# Designing an antibody Fv against UPF0342 protein HMPREF9708_00209

The target is UPF0342 protein HMPREF9708_00209, from Aerococcaceae: MTNINIYDTAHQLERDLRQLPAFQNLKEALEAIQQDAEAKELYEAFQQATQKLQFSQEEPSEKMMEDLQALYGKVTENPILKKLMENEQQLSLMMEEINQIIAKPLQEIYQMPSN

The starting antibody, numbered sequentially along each chain: VH: QVQLVQSGAEVKKPGASVKVSCKASGYTFTKYVINWMRQAPGQGLEWMGWIDPKDGGTTYADKFQGRVTFTLDTSISTAYMELSRLRSDDTAVYYCARGHLFLLPPKYWGQGTLVTVSS VL: DVVMTQSPLSLPVTLGQPASISCRSSQSLVDSFGLIFLHWYLQKPGQSPQLLIYLGSYRASGVPDRFSGSGSGTDFTLKISRVEAEDVGVYYCMQNPLLPWTFGQGTKLEIK

Structure prediction before any mutation:
Amino acid sequence: MTNINIYDTAHQLERDLRQLPAFQNLKEALEAIQQDAEAKELYEAFQQATQKLQFSQEEPSEKMMEDLQALYGKVTENPILKKLMENEQQLSLMMEEINQIIAKPLQEIYQMPSN
Amino acid sequence: QVQLVQSGAEVKKPGASVKVSCKASGYTFTKYVINWMRQAPGQGLEWMGWIDPKDGGTTYADKFQGRVTFTLDTSISTAYMELSRLRSDDTAVYYCARGHLFLLPPKYWGQGTLVTVSS
Amino acid sequence: DVVMTQSPLSLPVTLGQPASISCRSSQSLVDSFGLIFLHWYLQKPGQSPQLLIYLGSYRASGVPDRFSGSGSGTDFTLKISRVEAEDVGVYYCMQNPLLPWTFGQGTKLEIK
């Protein structure tokens, strides 16, 4: 049996993630939001709207959803927020792929399908 | 009460063009986007694109780029889809649907217009 | 183009029993705010599609609460807790953040 330290490998993955352009671009996008009052206000307004939707136990009204639609349109048109969303999507896709690689050995043992 | 009423079925020969109308009522026509979809017999749904009545802006799916044109007549709250250089595989039911550019999917659909392309 | 893959493509169900339809996308449909850009339509025989579920889990107005949507990332599920005769038709999943908008192949639900 070889002597394997899985936590050394995990820490190398952490260091590599911090070096990725996608990680650095996300960091820069978040900083840019803090420097732009319009982007920050819009980002926070949309977060609050989605949180209210998420915690509601009732079906949302048509007006509530149309208001959310209008707010989302403003978010996607803001250049700083658009950049943030693009960077978050890129990194999220990468993390999902990494998770699938890591999960694969256990899935093979149980013969469970992956997503 | 939101309604989208489409023009009647059409039979066309290959190489011809067809223009399907979609008359909207029950809402402010310029407030919402009109999407166009089609469904070949026994097959699934396919998005063709949209037109925004607010500014006339259009987006066409690449598959239809160069053959499809969306237009409006805002004075009668009507959208049009014209498909040119028809082929037999353009035989389908064509739908208009009221929606938004993003986030929310279309809720209100027209009744569909069957276009049959045969020699 | 985002590929939407449904299973099963044919779903015979006994009245009153539950049904489950799977949809898988080739890309994540979840944005950074947690919004899920996956929607479900039902097309009853001879009718236009009708919206059932939008943004992953919200029922459209007039849709009975026996319909529920769930899932995240690339895997999504539509459930019907107790199938009724009026539920017969073809179910489509659809995504709309990425152009072109794409639909799944459809799942035909029938009463056996």

Every structure and binding outcome here is a computer prediction rather than a measurement.

1. Heavy-chain L101, in CDR-H3, only grazes target Q69. Does L101→K enhance binding? Yes, predicted binding improves, and this becomes the best design so far. The lysine makes no lasting contact with the target, and heavy-chain Y32 loses its hydrogen bond to target E66, so the contacts do not explain the gain.

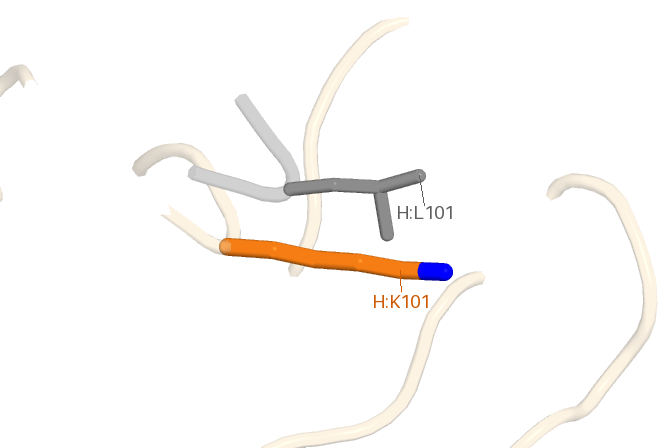
Heavy-chain L101→K, with the old side chain gray and the new one orange; target residues, blue in the close-ups, are too distant to appear here. Dashes in these pictures mark polar contacts in a single prediction; the description keeps to bonds found in a majority of the models.

2. Light-chain F37, in CDR-L1, rests against target Y72. Is F37→M likely to improve, impair or maintain binding? It is predicted to maintain it, and the phenylalanine stays. Methionine lies against the same tyrosine, which suggests that a flexible nonpolar side chain can stand in for the aromatic ring.

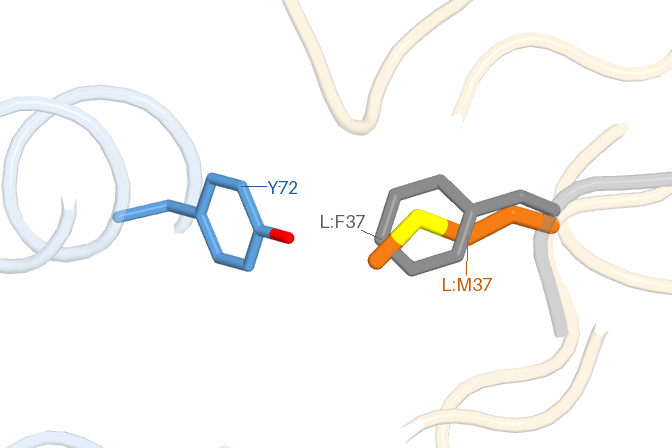
Light-chain F37→M beside target Y72.

3. Heavy-chain F102 leans on target Y72 and hydrogen-bonds through its backbone to target Q69, while light-chain L98, in CDR-L3, contacts target Q89. Which way does affinity move with heavy-chain F102→G and light-chain L98→Q? Upward, in the prediction, and both mutations are carried forward. Glycine gives up the Y72 contact but keeps the backbone bond. The new glutamine only brushes Q89, which gains a hydrogen bond from light-chain Q27. CDR-H3 may settle more easily without the bulky ring, though this trial cannot divide the credit.

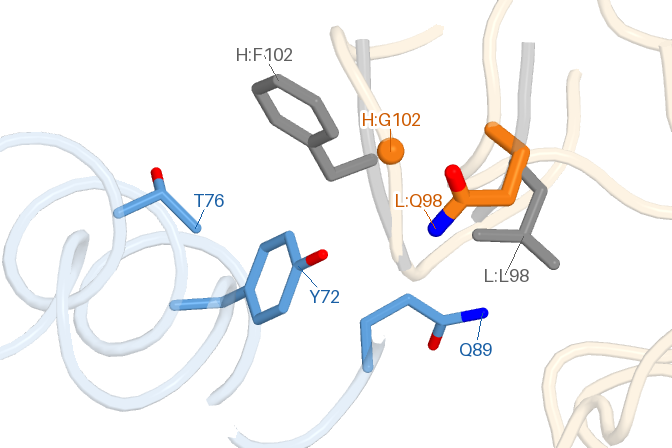
Heavy-chain F102→G and light-chain L98→Q, with target Y72, T76 and Q89.

4. In CDR-L1, light-chain D31 has no stable target contact, and light-chain L35 sits against target F46 and T50. Would D31→N with L35→N be preferred over the best design so far? No, neither design is predicted to bind better, so the pair is dropped. Light-chain N31 grazes target M85, while N35 keeps the F46 contact and hydrogen-bonds to T50. Elsewhere, light-chain Q98 settles against target Q89 and light-chain F33 loses contact with T50. These gains and losses may cancel.

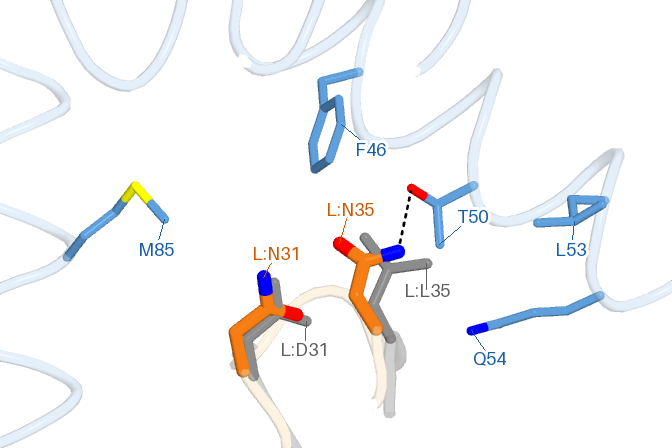
Light-chain D31→N and L35→N, with target F46, T50, L53, Q54 and M85.

5. Heavy-chain H100, in CDR-H3, lies against target Q69, while light-chain D31 has no steady partner on the target. Does heavy-chain H100→Y with light-chain D31→N enhance binding? No, predicted binding is essentially unaltered, and neither is kept. The tyrosine retains Q69 and adds packing and a hydrogen bond with target E66, while the asparagine finds no stable contact. The added reach brings no evident benefit.

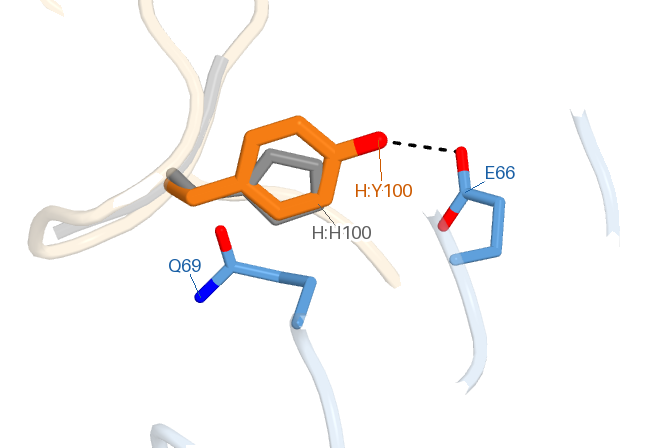
Heavy-chain H100→Y with target E66 and Q69.

6. Taken alone, is heavy-chain H100→Y, which replaces the histidine beside target Q69, likely to improve, impair or maintain binding? It is expected to maintain it, so the histidine remains. Tyrosine again touches Q69 and hydrogen-bonds to target E66, while light-chain Q27 loses its bond to target Q89. A hydrogen bond to a surface glutamate may do little more than replace one with water.

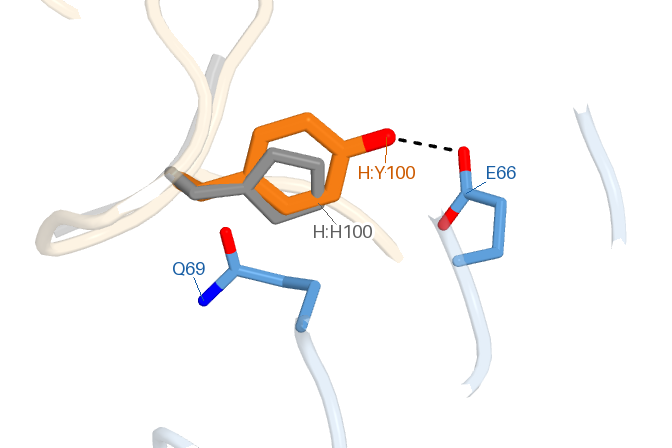
The single mutation heavy-chain H100→Y beside target E66 and Q69.

7. Heavy-chain G102 meets the target through a backbone hydrogen bond to Q69. In which direction does G102→Q move affinity? Predicted affinity falls, and the glycine stays. Glutamine keeps that bond, rests on target Y72 and hydrogen-bonds to target T76. However, light-chain Q27 loses its bond to target Q89, and light-chain F33 leaves target T50. A side chain here may shift the antibody enough to cost more than it gains locally.

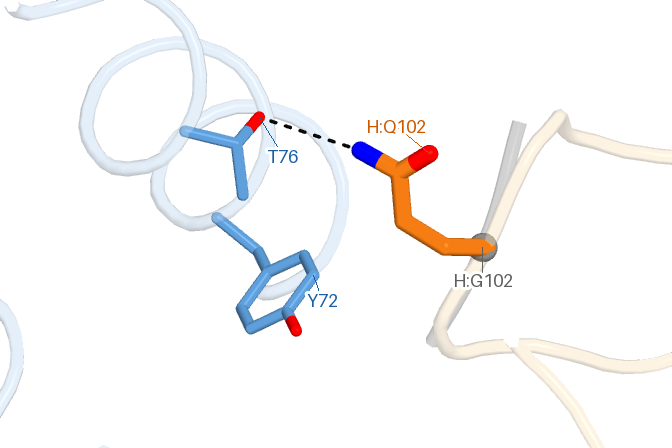
Heavy-chain G102→Q with target Y72 and T76.

8. Heavy-chain G102 and light-chain G34 make backbone hydrogen bonds to target Q69 and Q54, respectively. Would G102→Y with G34→K be preferred? No, the best design so far is predicted to bind better and is retained. Lysine preserves the Q54 bond, and tyrosine contacts target Y72 and G73 and hydrogen-bonds to E77. Heavy-chain H100 gains bonds to target E66 and Q69, but heavy-chain positions 102 and 104 lose their backbone bonds to Q69, and light-chain F33 trades target T50 for V75. A displaced CDR-H3 is a plausible cause, although neither mutation is isolated.

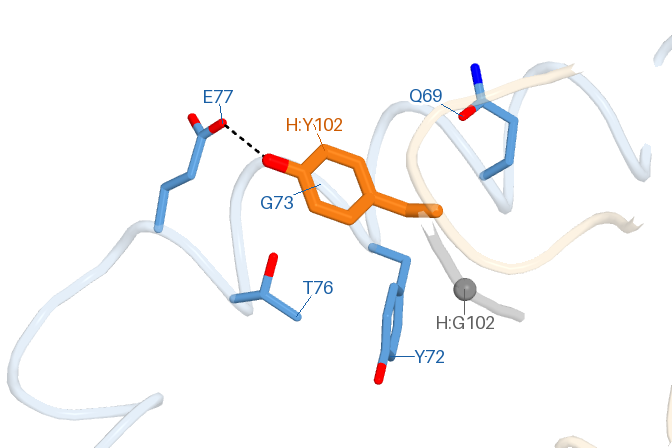
Heavy-chain G102→Y among target Q69, Y72, G73, T76 and E77.

9. Light-chain F33 lies across target Y43, F46, Q47 and T50, while light-chain P97, in CDR-L3, just reaches target Y72. Does F33→Q with P97→F enhance binding? Yes, modelled binding is stronger, and both join the best design so far. Glutamine gives up Y43, keeps the other contacts and adds a backbone hydrogen bond to target Q54. The new phenylalanine presses against target Q89, which loses its bond to light-chain Q27. The gain could come from the backbone bond, the new packing or both.

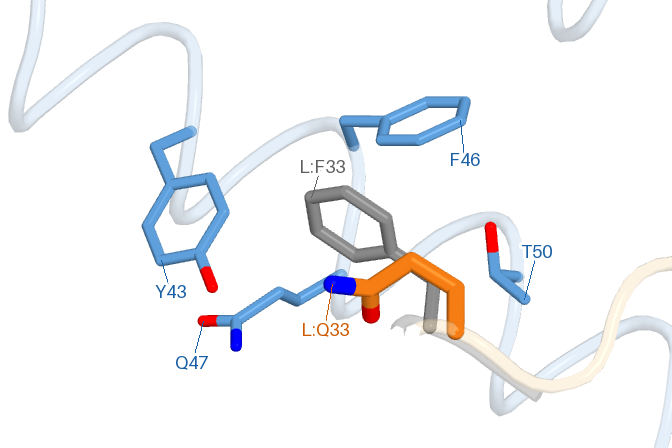
Light-chain F33→Q with target Y43, F46, Q47 and T50.

10. Light-chain Y58, in CDR-L2, contacts target L53 and P60 and hydrogen-bonds to the L53 backbone, while the backbone of heavy-chain G102 bonds to target Q69. Where does affinity go with Y58→I and G102→Q? Sharply downward, by prediction, and both are discarded. Isoleucine still touches L53 and P60, and glutamine meets target Y72, but each position loses its hydrogen bond. Light-chain L35 gains target Y72, while light-chain Q27 leaves target L93. The missing bonds probably contribute, with each mutation's share unknown.

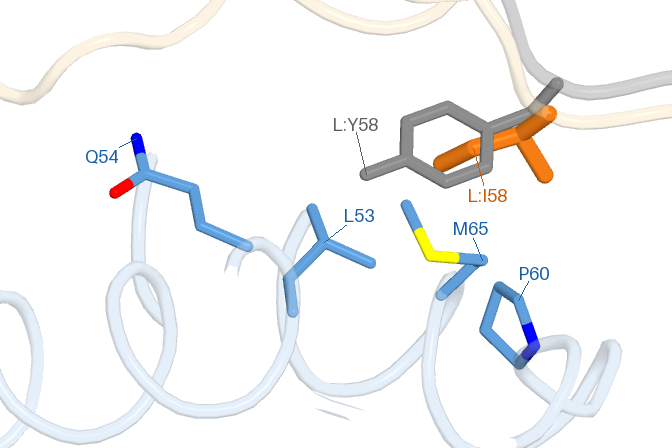
Light-chain Y58→I with target L53, Q54, P60 and M65.

11. Heavy-chain L103 nestles against L68, Q69 and Y72 on a target helix. Is L103→N likely to improve, impair or maintain binding? It is predicted to impair it severely, so the leucine stays. The variant cannot be placed reliably on the target, leaving its contacts unknown. Asparagine is only a little smaller than leucine but polar, which suggests that this patch needs a hydrophobic partner.

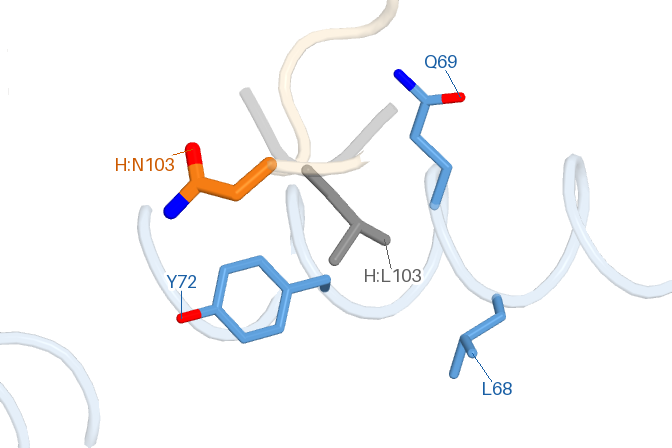
Heavy-chain L103→N with target L68, Q69 and Y72.

12. Heavy-chain G102 bonds through its backbone to target Q69, and light-chain L35 contacts target F46 and T50. Would G102→D with L35→Q be preferred? No, the best design so far is predicted to bind far better, and it stands. Aspartate adds a hydrogen bond to Q69 and touches target Y72, and the heavy chain gains contacts with target E66. Yet the new glutamine only skims T50, light-chain Q33 loses target T50 and Q54, and light-chain Q27 loses target L93. The loosening of CDR-L1 may outweigh the heavy-chain gains.

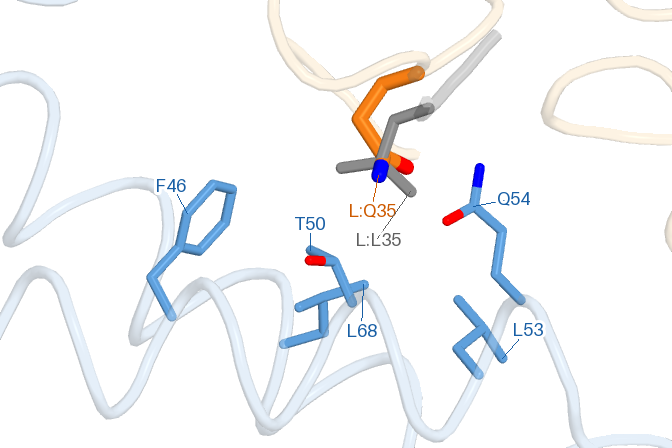
Light-chain L35→Q with target F46, T50, L53, Q54 and L68.

13. Does heavy-chain L103→D, which replaces the leucine lying against target L68, Q69 and Y72, enhance binding? No, it greatly reduces predicted binding and is set aside. As with asparagine, no trustworthy bound arrangement emerges. Burying a charge is generally costly, but since the neutral amide also fares badly, lost hydrophobic packing is the likelier common cause.

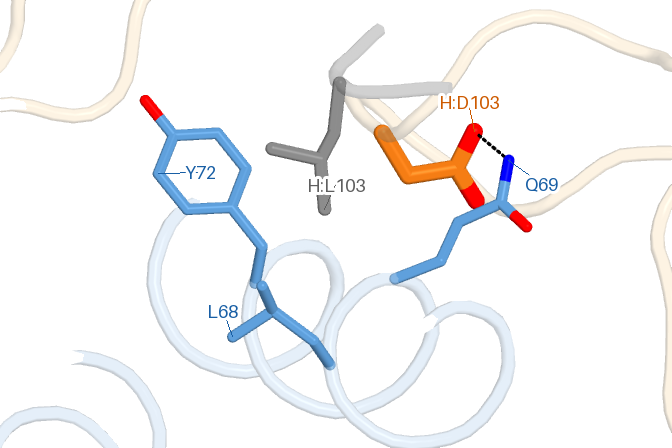
Heavy-chain L103→D with target L68, Q69 and Y72.

14. Heavy-chain K54, in CDR-H2, has no lasting target contact, and light-chain S28 grazes target E96. Are K54→R and S28→T likely to improve, impair or maintain binding? They are predicted to maintain it and are not carried forward. Arginine forms a salt bridge with target E77, while threonine brushes target S92 and E96. A salt bridge at the interface's edge may only just repay the cost of shedding water.

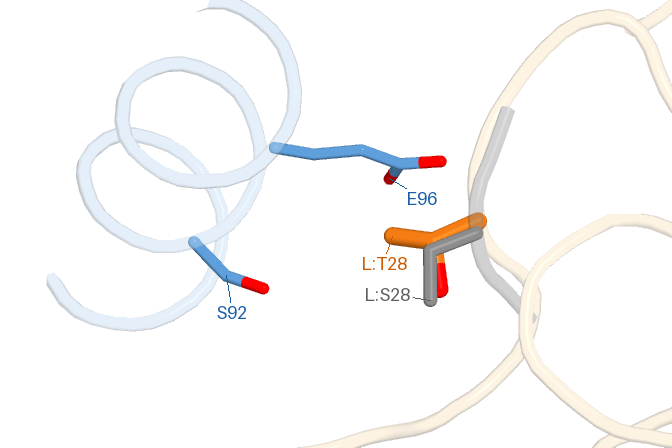
Light-chain S28→T near target S92 and E96.

15. Light-chain L35 rests on target F46 and T50. Which way does affinity move with L35→Q alone? Computed affinity moves downward, and the leucine is kept. Glutamine touches and hydrogen-bonds to T50 but leaves F46, and light-chain G34 loses its backbone bond to target Q54. The shorter asparagine kept F46 and was tolerated in trial 4, so fit may matter more than polarity. The larger drop in trial 12 suggests that heavy-chain G102→D does additional harm.

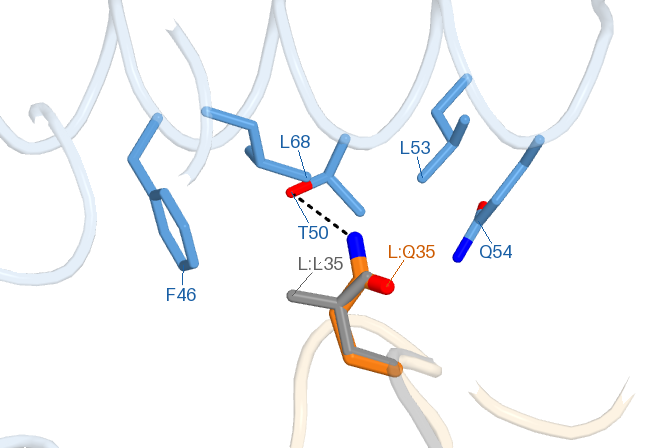
The single mutation light-chain L35→Q among target F46, T50, L53, Q54 and L68.

16. Heavy-chain H100 contacts target Q69, and light-chain F97 contacts target Q89. Would H100→I with F97→L be preferred? No, the best design so far is expected to bind far better and stays unchanged. Leucine scarcely reaches Q89. Isoleucine still touches Q69, but heavy-chain G102 and L104 lose their backbone bonds to it. Unlike histidine or tyrosine, isoleucine branches close to the backbone and may distort the loop, though either mutation could drive the loss.

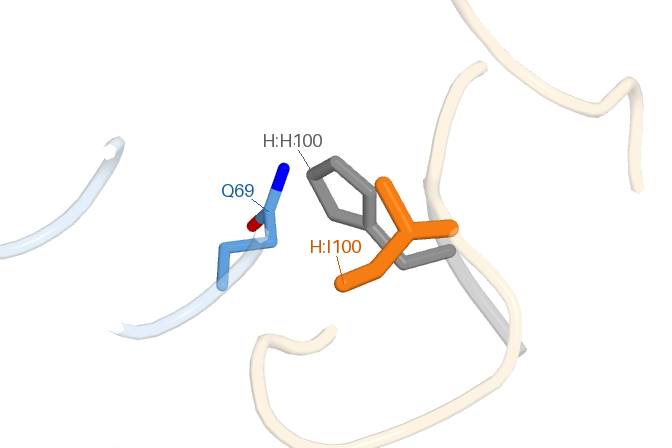
Heavy-chain H100→I beside target Q69.

The best design overall comes from trial 9 and is predicted to bind far better than the start, with moderate confidence in its modelled interface. It carries heavy-chain L101→K and F102→G, plus light-chain F33→Q, P97→F and L98→Q.

Its sequence is: VH: QVQLVQSGAEVKKPGASVKVSCKASGYTFTKYVINWMRQAPGQGLEWMGWIDPKDGGTTYADKFQGRVTFTLDTSISTAYMELSRLRSDDTAVYYCARGHKGLLPPKYWGQGTLVTVSS VL: DVVMTQSPLSLPVTLGQPASISCRSSQSLVDSQGLIFLHWYLQKPGQSPQLLIYLGSYRASGVPDRFSGSGSGTDFTLKISRVEAEDVGVYYCMQNFQLPWTFGQGTKLEIK

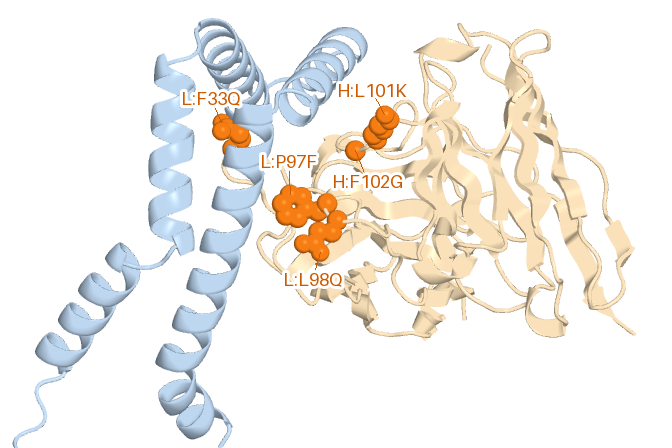
The whole final complex, with the target pale blue, the binder pale orange and side chains that differ from the start as orange spheres.

In the heavy chain, the predictions favor a CDR-H3 fitted to the target helix around Q69. That means hydrophobic L103 against target L68 and Y72, L104 against target M65, and backbone hydrogen bonds from G102 and L104 to target Q69. Glycine fares best among the residues tried at heavy-chain 102, while position 100 accepts histidine or tyrosine.

In the light chain, they favor a residue at 35 that keeps hold of target F46, and phenylalanine or methionine at 37 against target Y72. The favored design also uses light-chain Q33 and G34 for backbone bonds to target Q54, Y58 for packing and hydrogen bonding at target L53, and F97 against target Q89, though these were varied only alongside other mutations. Light-chain S32, Y54 and R59, never varied, meet target E88, M65 and E59, respectively.

The predictions argue against small polar or acidic residues at heavy-chain 103, larger side chains at heavy-chain 102, and glutamine at light-chain 35. They give little reward for added hydrogen bonds or salt bridges at the rim, and tend to penalize new contacts that come at the expense of the backbone bonds to target Q69 and Q54.